Target, the HTH-type transcriptional repressor AseR from Bacillales: MFSYSNAEQILKAMGEETRLKIISYLTRDSFCVCELVELLQMSQPSISQHLKRLREVDIVLEERRGKWSFYSLNKKHEFYTLILHLVSMLPAKEENIQSLVVEGKRVLCE

Starting nanobody, numbered sequentially like the target: QVQLVESGGGSVQAGGSLRLSCAASGYIDSIDEMAWFRQAPGKGDERVAVIYIKVDVANYADSVKGRFTISQDNAKNTVYLQMNSLKPEDTALYYCASRDDSSFRDGYQNWGQGTQVTVSS

Predicted complex (target, then binder):
Amino acid sequence: MFSYSNAEQILKAMGEETRLKIISYLTRDSFCVCELVELLQMSQPSISQHLKRLREVDIVLEERRGKWSFYSLNKKHEFYTLILHLVSMLPAKEENIQSLVVEGKRVLCE
Amino acid sequence: QVQLVESGGGSVQAGGSLRLSCAASGYIDSIDEMAWFRQAPGKGDERVAVIYIKVDVANYADSVKGRFTISQDNAKNTVYLQMNSLKPEDTALYYCASRDDSSFRDGYQNWGQGTQVTVSS
Repeated sequence: MFSYSNAEQILKAMGEETRLKIISYLTRDSFCVCELVELLQMSQPSISQHLKRLREVDIVLEERRGKWSFYSLNKKHEFYTLILHLVSMLPAKEENIQSLVVEGKRVLCE
Repeated sequence: QVQLVESGGGSVQAGGSLRLSCAASGYIDSIDEMAWFRQAPGKGDERVAVIYIKVDVANYADSVKGRFTISQDNAKNTVYLQMNSLKPEDTALYYCASRDDSSFRDGYQNWGQGTQVTVSS
């Protein structure tokens, strides 16, 4: 059941600059924490705390594959379409992702 | 299996327009998104536009925002890239790609062979 209280909680979780950047990267693909550390240039504990906040409202999903945990955008979330529209209004992140691949910092899973 | 076939490339003067098409066939029901990439000589691939098929939302590289428009025709299983105000630096091989809802972290599973766009000054 979608309510004003649920919408408030979701918007509050999204309404932070770092979490908006994380969401923007996750529209492109799934990432592990160490990749997000490289993309955002922030400490691993900080990234993990932001991911936890986004998982609490189901915007982000966690999937463990071998020794790595991967985070992805929840495409079934009630706000999914809104998230895609919002990201389209923000600067593109594609060049930063390409730099990660070129520098060999894209984690190989399993 | 999905097959992607591009068309609509060609030569055009700076300031001109072209419309590219990408027709999808095969097992297309699982496609979540389709994108246009371009590759200029001596440069890496750049995703210039993406459309999230099921929700009909588009996004663009900063270099083409306001000039390029991606759209879809679901009845024809075709995605279009309208390219306006073309510049010589838009010269590249343009190709489309699709991503399935079951994909995991290696980007796009299906790729077209591409169509050449040449913009002369």

Every structure and binding outcome here is a computed prediction, not a measurement.

## Variant 1

Problem: What do R99->Y, F104->R and G107->Q do in the nanobody's CDR3?

Solution: Predicted affinity falls sharply, and no reliable pose emerges. R99 formed a salt bridge with target D29, and G107 hydrogen-bonded to it through its backbone. F104 lay against target R65 and F70, where another arginine could meet repulsion.

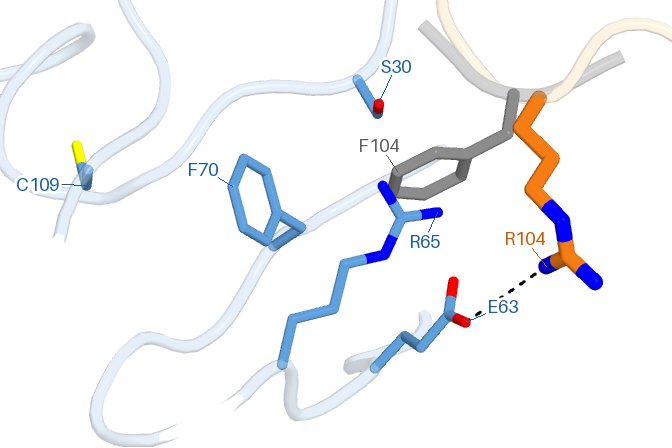
F104->R near target R65 and F70, with the old side chain gray, the new one orange and target residues blue. Here and below, any dashes link polar atoms that lie close in one sampled model; the text goes by what most predictions agree on, which may be fewer bonds.

## Variant 2

Problem: How does Y52->D in CDR2 fare with R105->N and Y108->H in CDR3?

Solution: The modelled interaction gets much weaker, with no dependable pose. Aspartate poorly replaces a ring resting on target L84, and neutral asparagine cannot keep R105's salt bridge to target E35. Y108 only grazed the target.

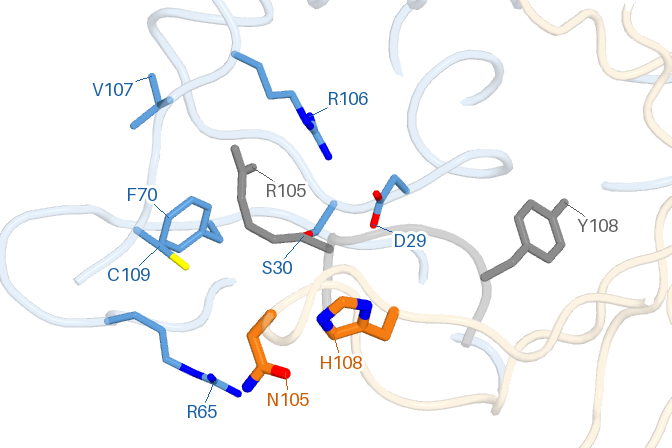
R105->N and Y108->H overlaid on the earlier pose, near target D29, S30 and F70.

## Variant 3

Problem: What follows from E33->Q in CDR1 and V57->I?

Solution: Predicted affinity is higher, and this becomes the current lead. I57 keeps valine's contacts with target L84 and H85 and also reaches T81, suggesting that the extra carbon fills space along this helix. Q33 merely brushes target T27, though its share is not isolated.

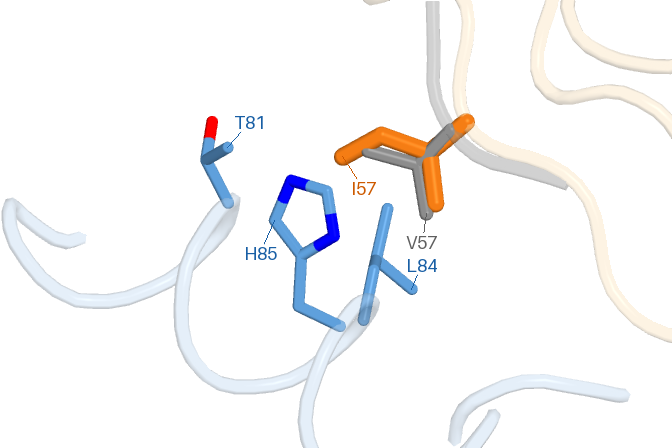
V57->I beside target T81, L84 and H85.

## Variant 4

Problem: What happens with D32->N, D101->Y and R105->Y?

Solution: Binding is predicted to weaken greatly, and the pose is uncertain. D101 had little contact, but the other substitutions remove the charges that paired D32 with target K75 and R105 with target E35.

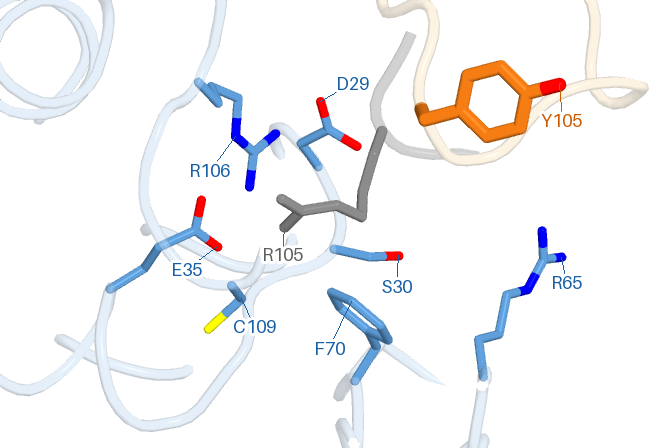
R105->Y overlaid on the earlier pose, near target S30, E35 and F70.

## Variant 5

Problem: How does CDR3 respond to F104->A, R105->Y, D106->E and Y108->W?

Solution: Predicted affinity is far lower. Alanine loses F104's packing against target S30, R65 and F70. Y105 touches target S30 but has no salt bridge to E35. Neither E106 nor W108 finds a steady partner, so the loop appears largely disengaged.

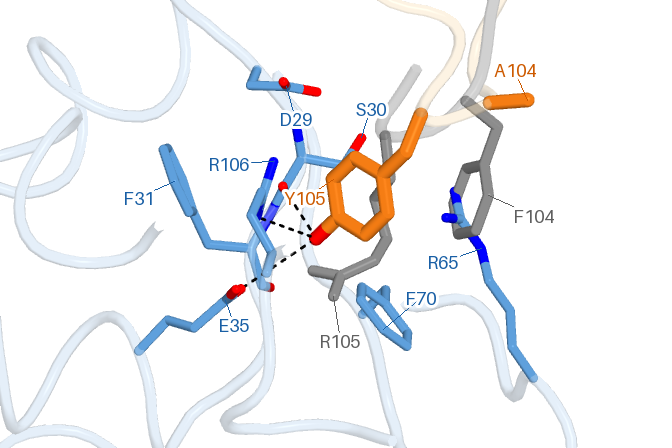
R105->Y and F104->A near target S30, E35, R65 and F70.

## Variant 6

Problem: What is the effect of D32->E with D101->P?

Solution: Modelled binding weakens severely, leaving no trustworthy pose. Glutamate keeps the charge, but its length may misalign the salt bridge to target K75. Alternatively, proline may distort CDR3.

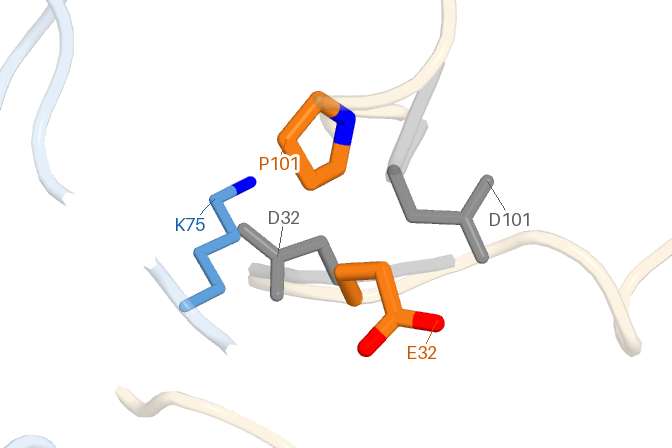
D32->E and D101->P overlaid on the earlier pose, beside target K75.

## Variant 7

Problem: What comes of Y52->W, V55->L and D106->G?

Solution: The modelled interaction gets stronger, making this the current lead. W52 still rests on target L84, though tyrosine's hydrogen bond to the target T27 backbone goes. L55 packs against target Y80, whereas valine only skimmed the helix. G106 gains a backbone hydrogen bond to target D29, perhaps helped by flexibility and the removal of a like charge. Any of these may contribute.

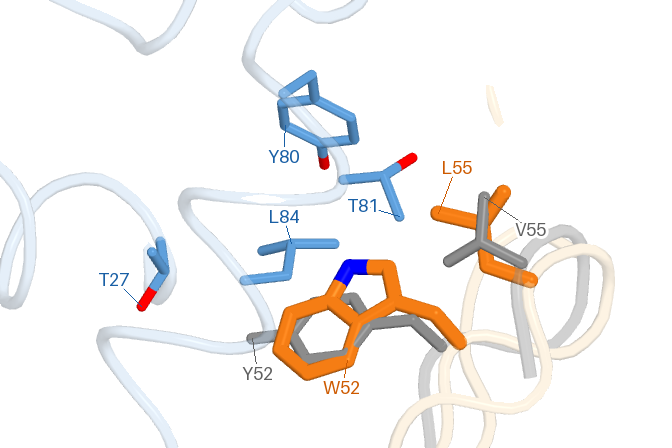
Y52->W and V55->L among target T27, Y80, T81 and L84.

## Variant 8

Problem: How do L55->Y and R105->D affect binding?

Solution: They are predicted to weaken it drastically, and no pose is convincing. Aspartate would put a negative charge near target E35, R105's salt-bridge partner. Tyrosine may also fit against target Y80 less well than leucine.

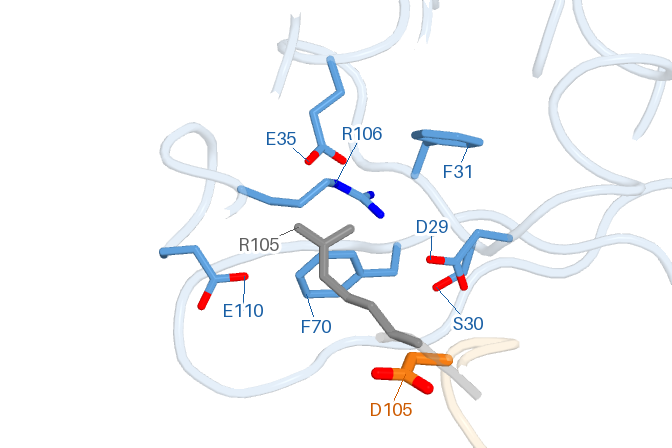
R105->D overlaid on the earlier pose, near target D29, E35 and E110.

## Variant 9

Problem: What if D32->E accompanies L55->F and I57->Y?

Solution: Predicted affinity drops steeply, without a reliable pose. Rings replace the aliphatic side chains lying on target Y80, T81, L84 and H85 and may crowd that helix. The longer acid facing target K75 is another suspect.

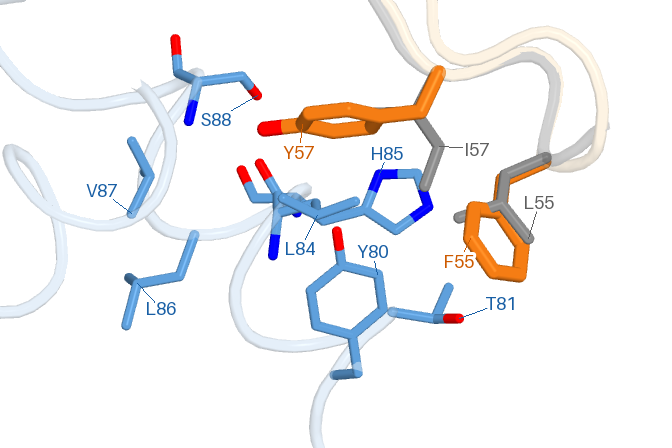
I57->Y and L55->F overlaid on the earlier pose, along target Y80, T81, L84 and H85.

## Variant 10

Problem: What results from W52->G and F104->W?

Solution: The modelled interaction is much weaker and its geometry unresolved. Glycine has no side chain to cover target L84. Tryptophan may be too large for F104's place among target S30, E63, R65 and F70.

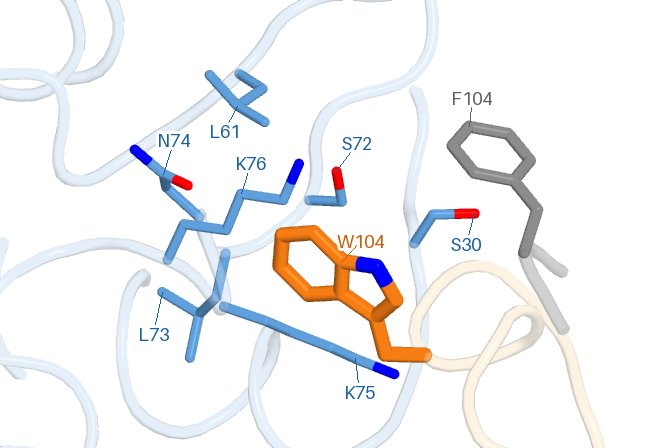
F104->W overlaid on the earlier pose, near target S30, S72 and K75.

## Variant 11

Problem: How does L55->F fare with I57->V?

Solution: Predicted affinity is much lower. F55 keeps target Y80 and adds T81 and L84, while V57 loses T81. Framework R47 stops packing on target R28, and R99 sits near that like charge. These shifts do not clearly explain so large a loss.

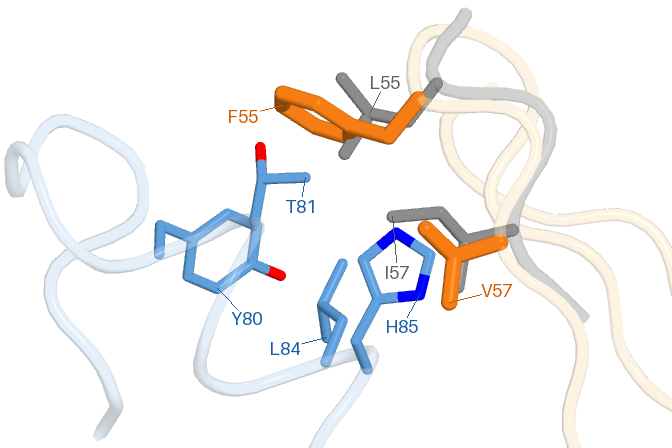
I57->V and L55->F against target Y80, T81, L84 and H85.

## Variant 12

Problem: What changes with F104->Q and R105->Y?

Solution: Binding is predicted to weaken. Q104 only grazes target S30 and R65, giving up the ring's broad packing. Y105 leans on target R65 but loses arginine's links to S30, E35 and F70, an apparently poor trade.

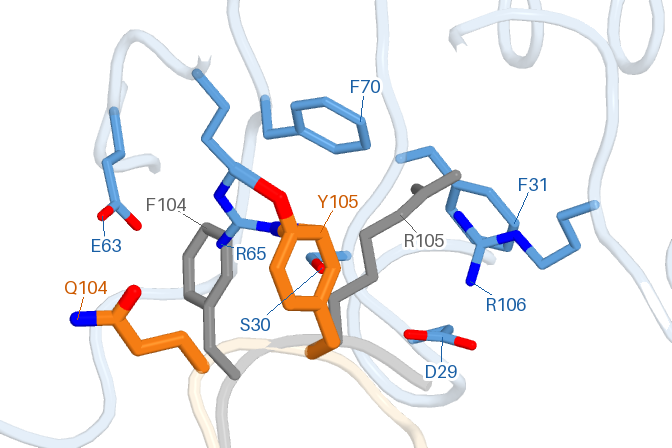
R105->Y and F104->Q near target S30, E63, R65 and F70.

## Variant 13

Problem: What happens when F104->R and R105->F swap ring and charge?

Solution: Modelled binding gets far weaker, with no settled pose. The composition is unchanged, so placement probably matters: the ring previously lay against target R65 and F70, and the charge met target E35.

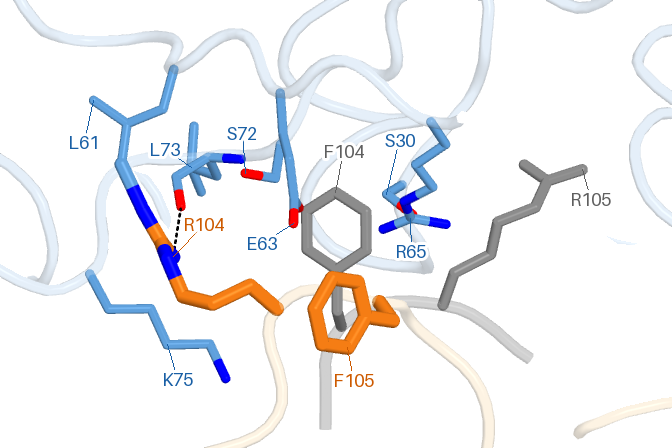
R105->F and F104->R near target S30, E63 and R65.

## Variant 14

Problem: What do I28->T, N59->I, S103->A and Y108->F do together?

Solution: They are predicted to strengthen binding, and this becomes the current lead. I59 keeps the contact with target S88 and adds V87, a natural partner for a hydrophobic side chain. T28, A103 and F108 make no steady target contact but might act indirectly. Elsewhere, W52, D101 and G107 gain hydrogen bonds to target Y80, K75 and D29 respectively, while R99 loses one to the target R28 backbone.

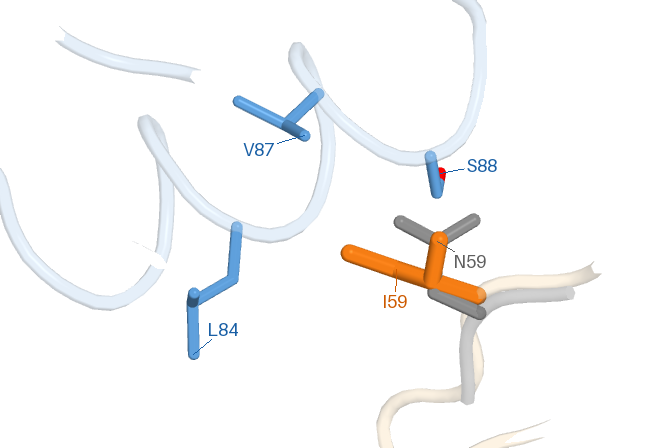
N59->I beside target L84, V87 and S88.

## Variant 15

Problem: How do D32->N, I57->Y, D101->E and G107->Y fare?

Solution: Predicted affinity declines sharply, and no dependable pose remains. N32 cannot form the salt bridge to target K75, and Y57 may crowd the helix around target L84. The other substitutions could disturb backbone hydrogen bonds from D101 to target K75 and from G107 to target D29.

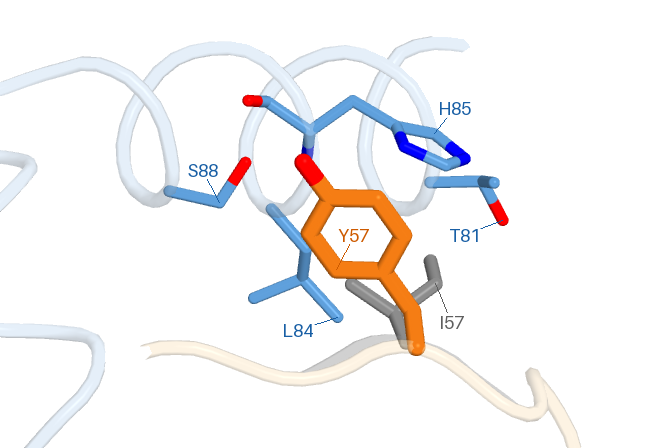
I57->Y overlaid on the earlier pose, near target T81, L84, H85 and S88.

## Variant 16

Problem: What follows from A58->L, R105->W and G106->I?

Solution: The modelled interaction weakens greatly, leaving the pose in doubt. Tryptophan cannot replace R105's salt bridges to target E35 and E110. Branched isoleucine may hinder the backbone's approach to target D29. A58 had only marginal contact with target S88.

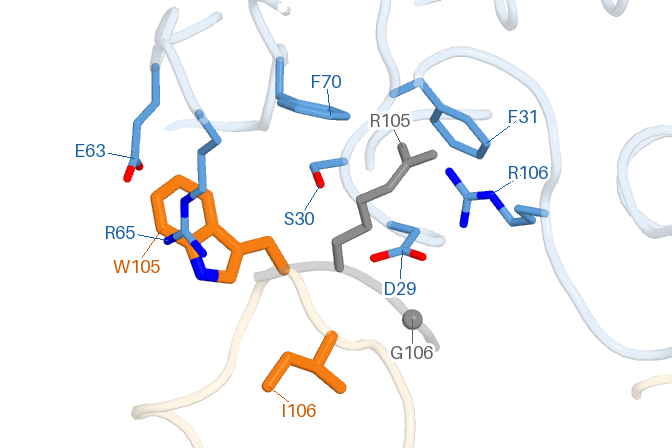
R105->W and G106->I overlaid on the earlier pose, near target D29, S30 and F70.

## Variant 17

Problem: What is the effect of F104->G with R105->F?

Solution: Predicted affinity is far lower, with no credible pose. Glycine removes the ring lying on target R65 and F70. A ring one position later apparently cannot compensate, and it removes the charge that paired with target E35 and E110.

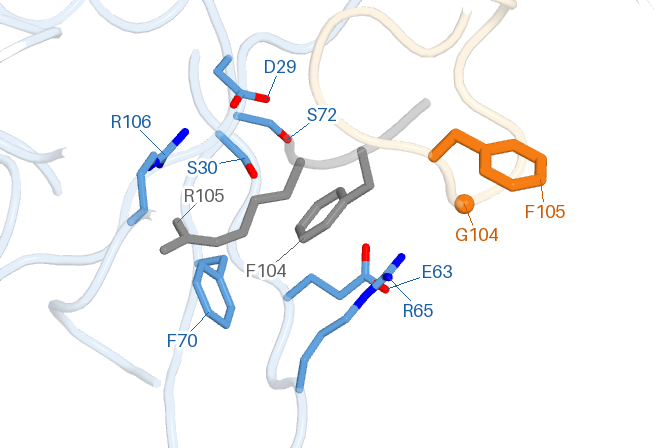
R105->F and F104->G overlaid on the earlier pose, near target S30, E63, R65 and F70.

## What the predictions favor

The best design is variant 14, which also carries the substitutions of variants 3 and 7. Its interface is modelled with confidence, and its predicted affinity is far above the starting nanobody's.

Final sequence: QVQLVESGGGSVQAGGSLRLSCAASGYTDSIDQMAWFRQAPGKGDERVAVIWIKLDIAIYADSVKGRFTISQDNAKNTVYLQMNSLKPEDTALYYCASRDDSAFRGGFQNWGQGTQVTVSS

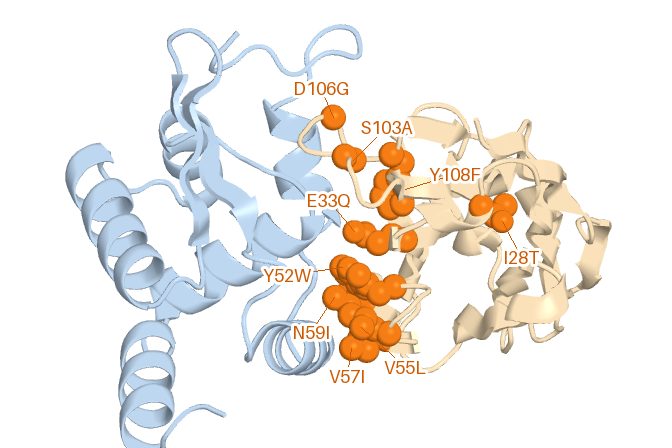
The final complex, with the target pale blue, the binder pale orange and side chains that differ from the start as orange spheres.

Along the target helix from Y80 to S88, the predictions favor a hydrophobic CDR2: tryptophan at 52 and aliphatic side chains at 55, 57 and 59. Framework D62 and K65 hydrogen-bond to the target backbone just beyond it.

In CDR3, they favor phenylalanine at 104 against target R65 and F70, and arginine at 105 for target E35 and E110. R99 and the backbones of glycines 106 and 107 hold target D29, while D32 in CDR1 pairs with target K75.

Avoid replacing D32, F104 or R105, or putting rings at 55 or 57: every such variant has lower predicted affinity. Substitutions always came in groups, so each position's role remains an inference.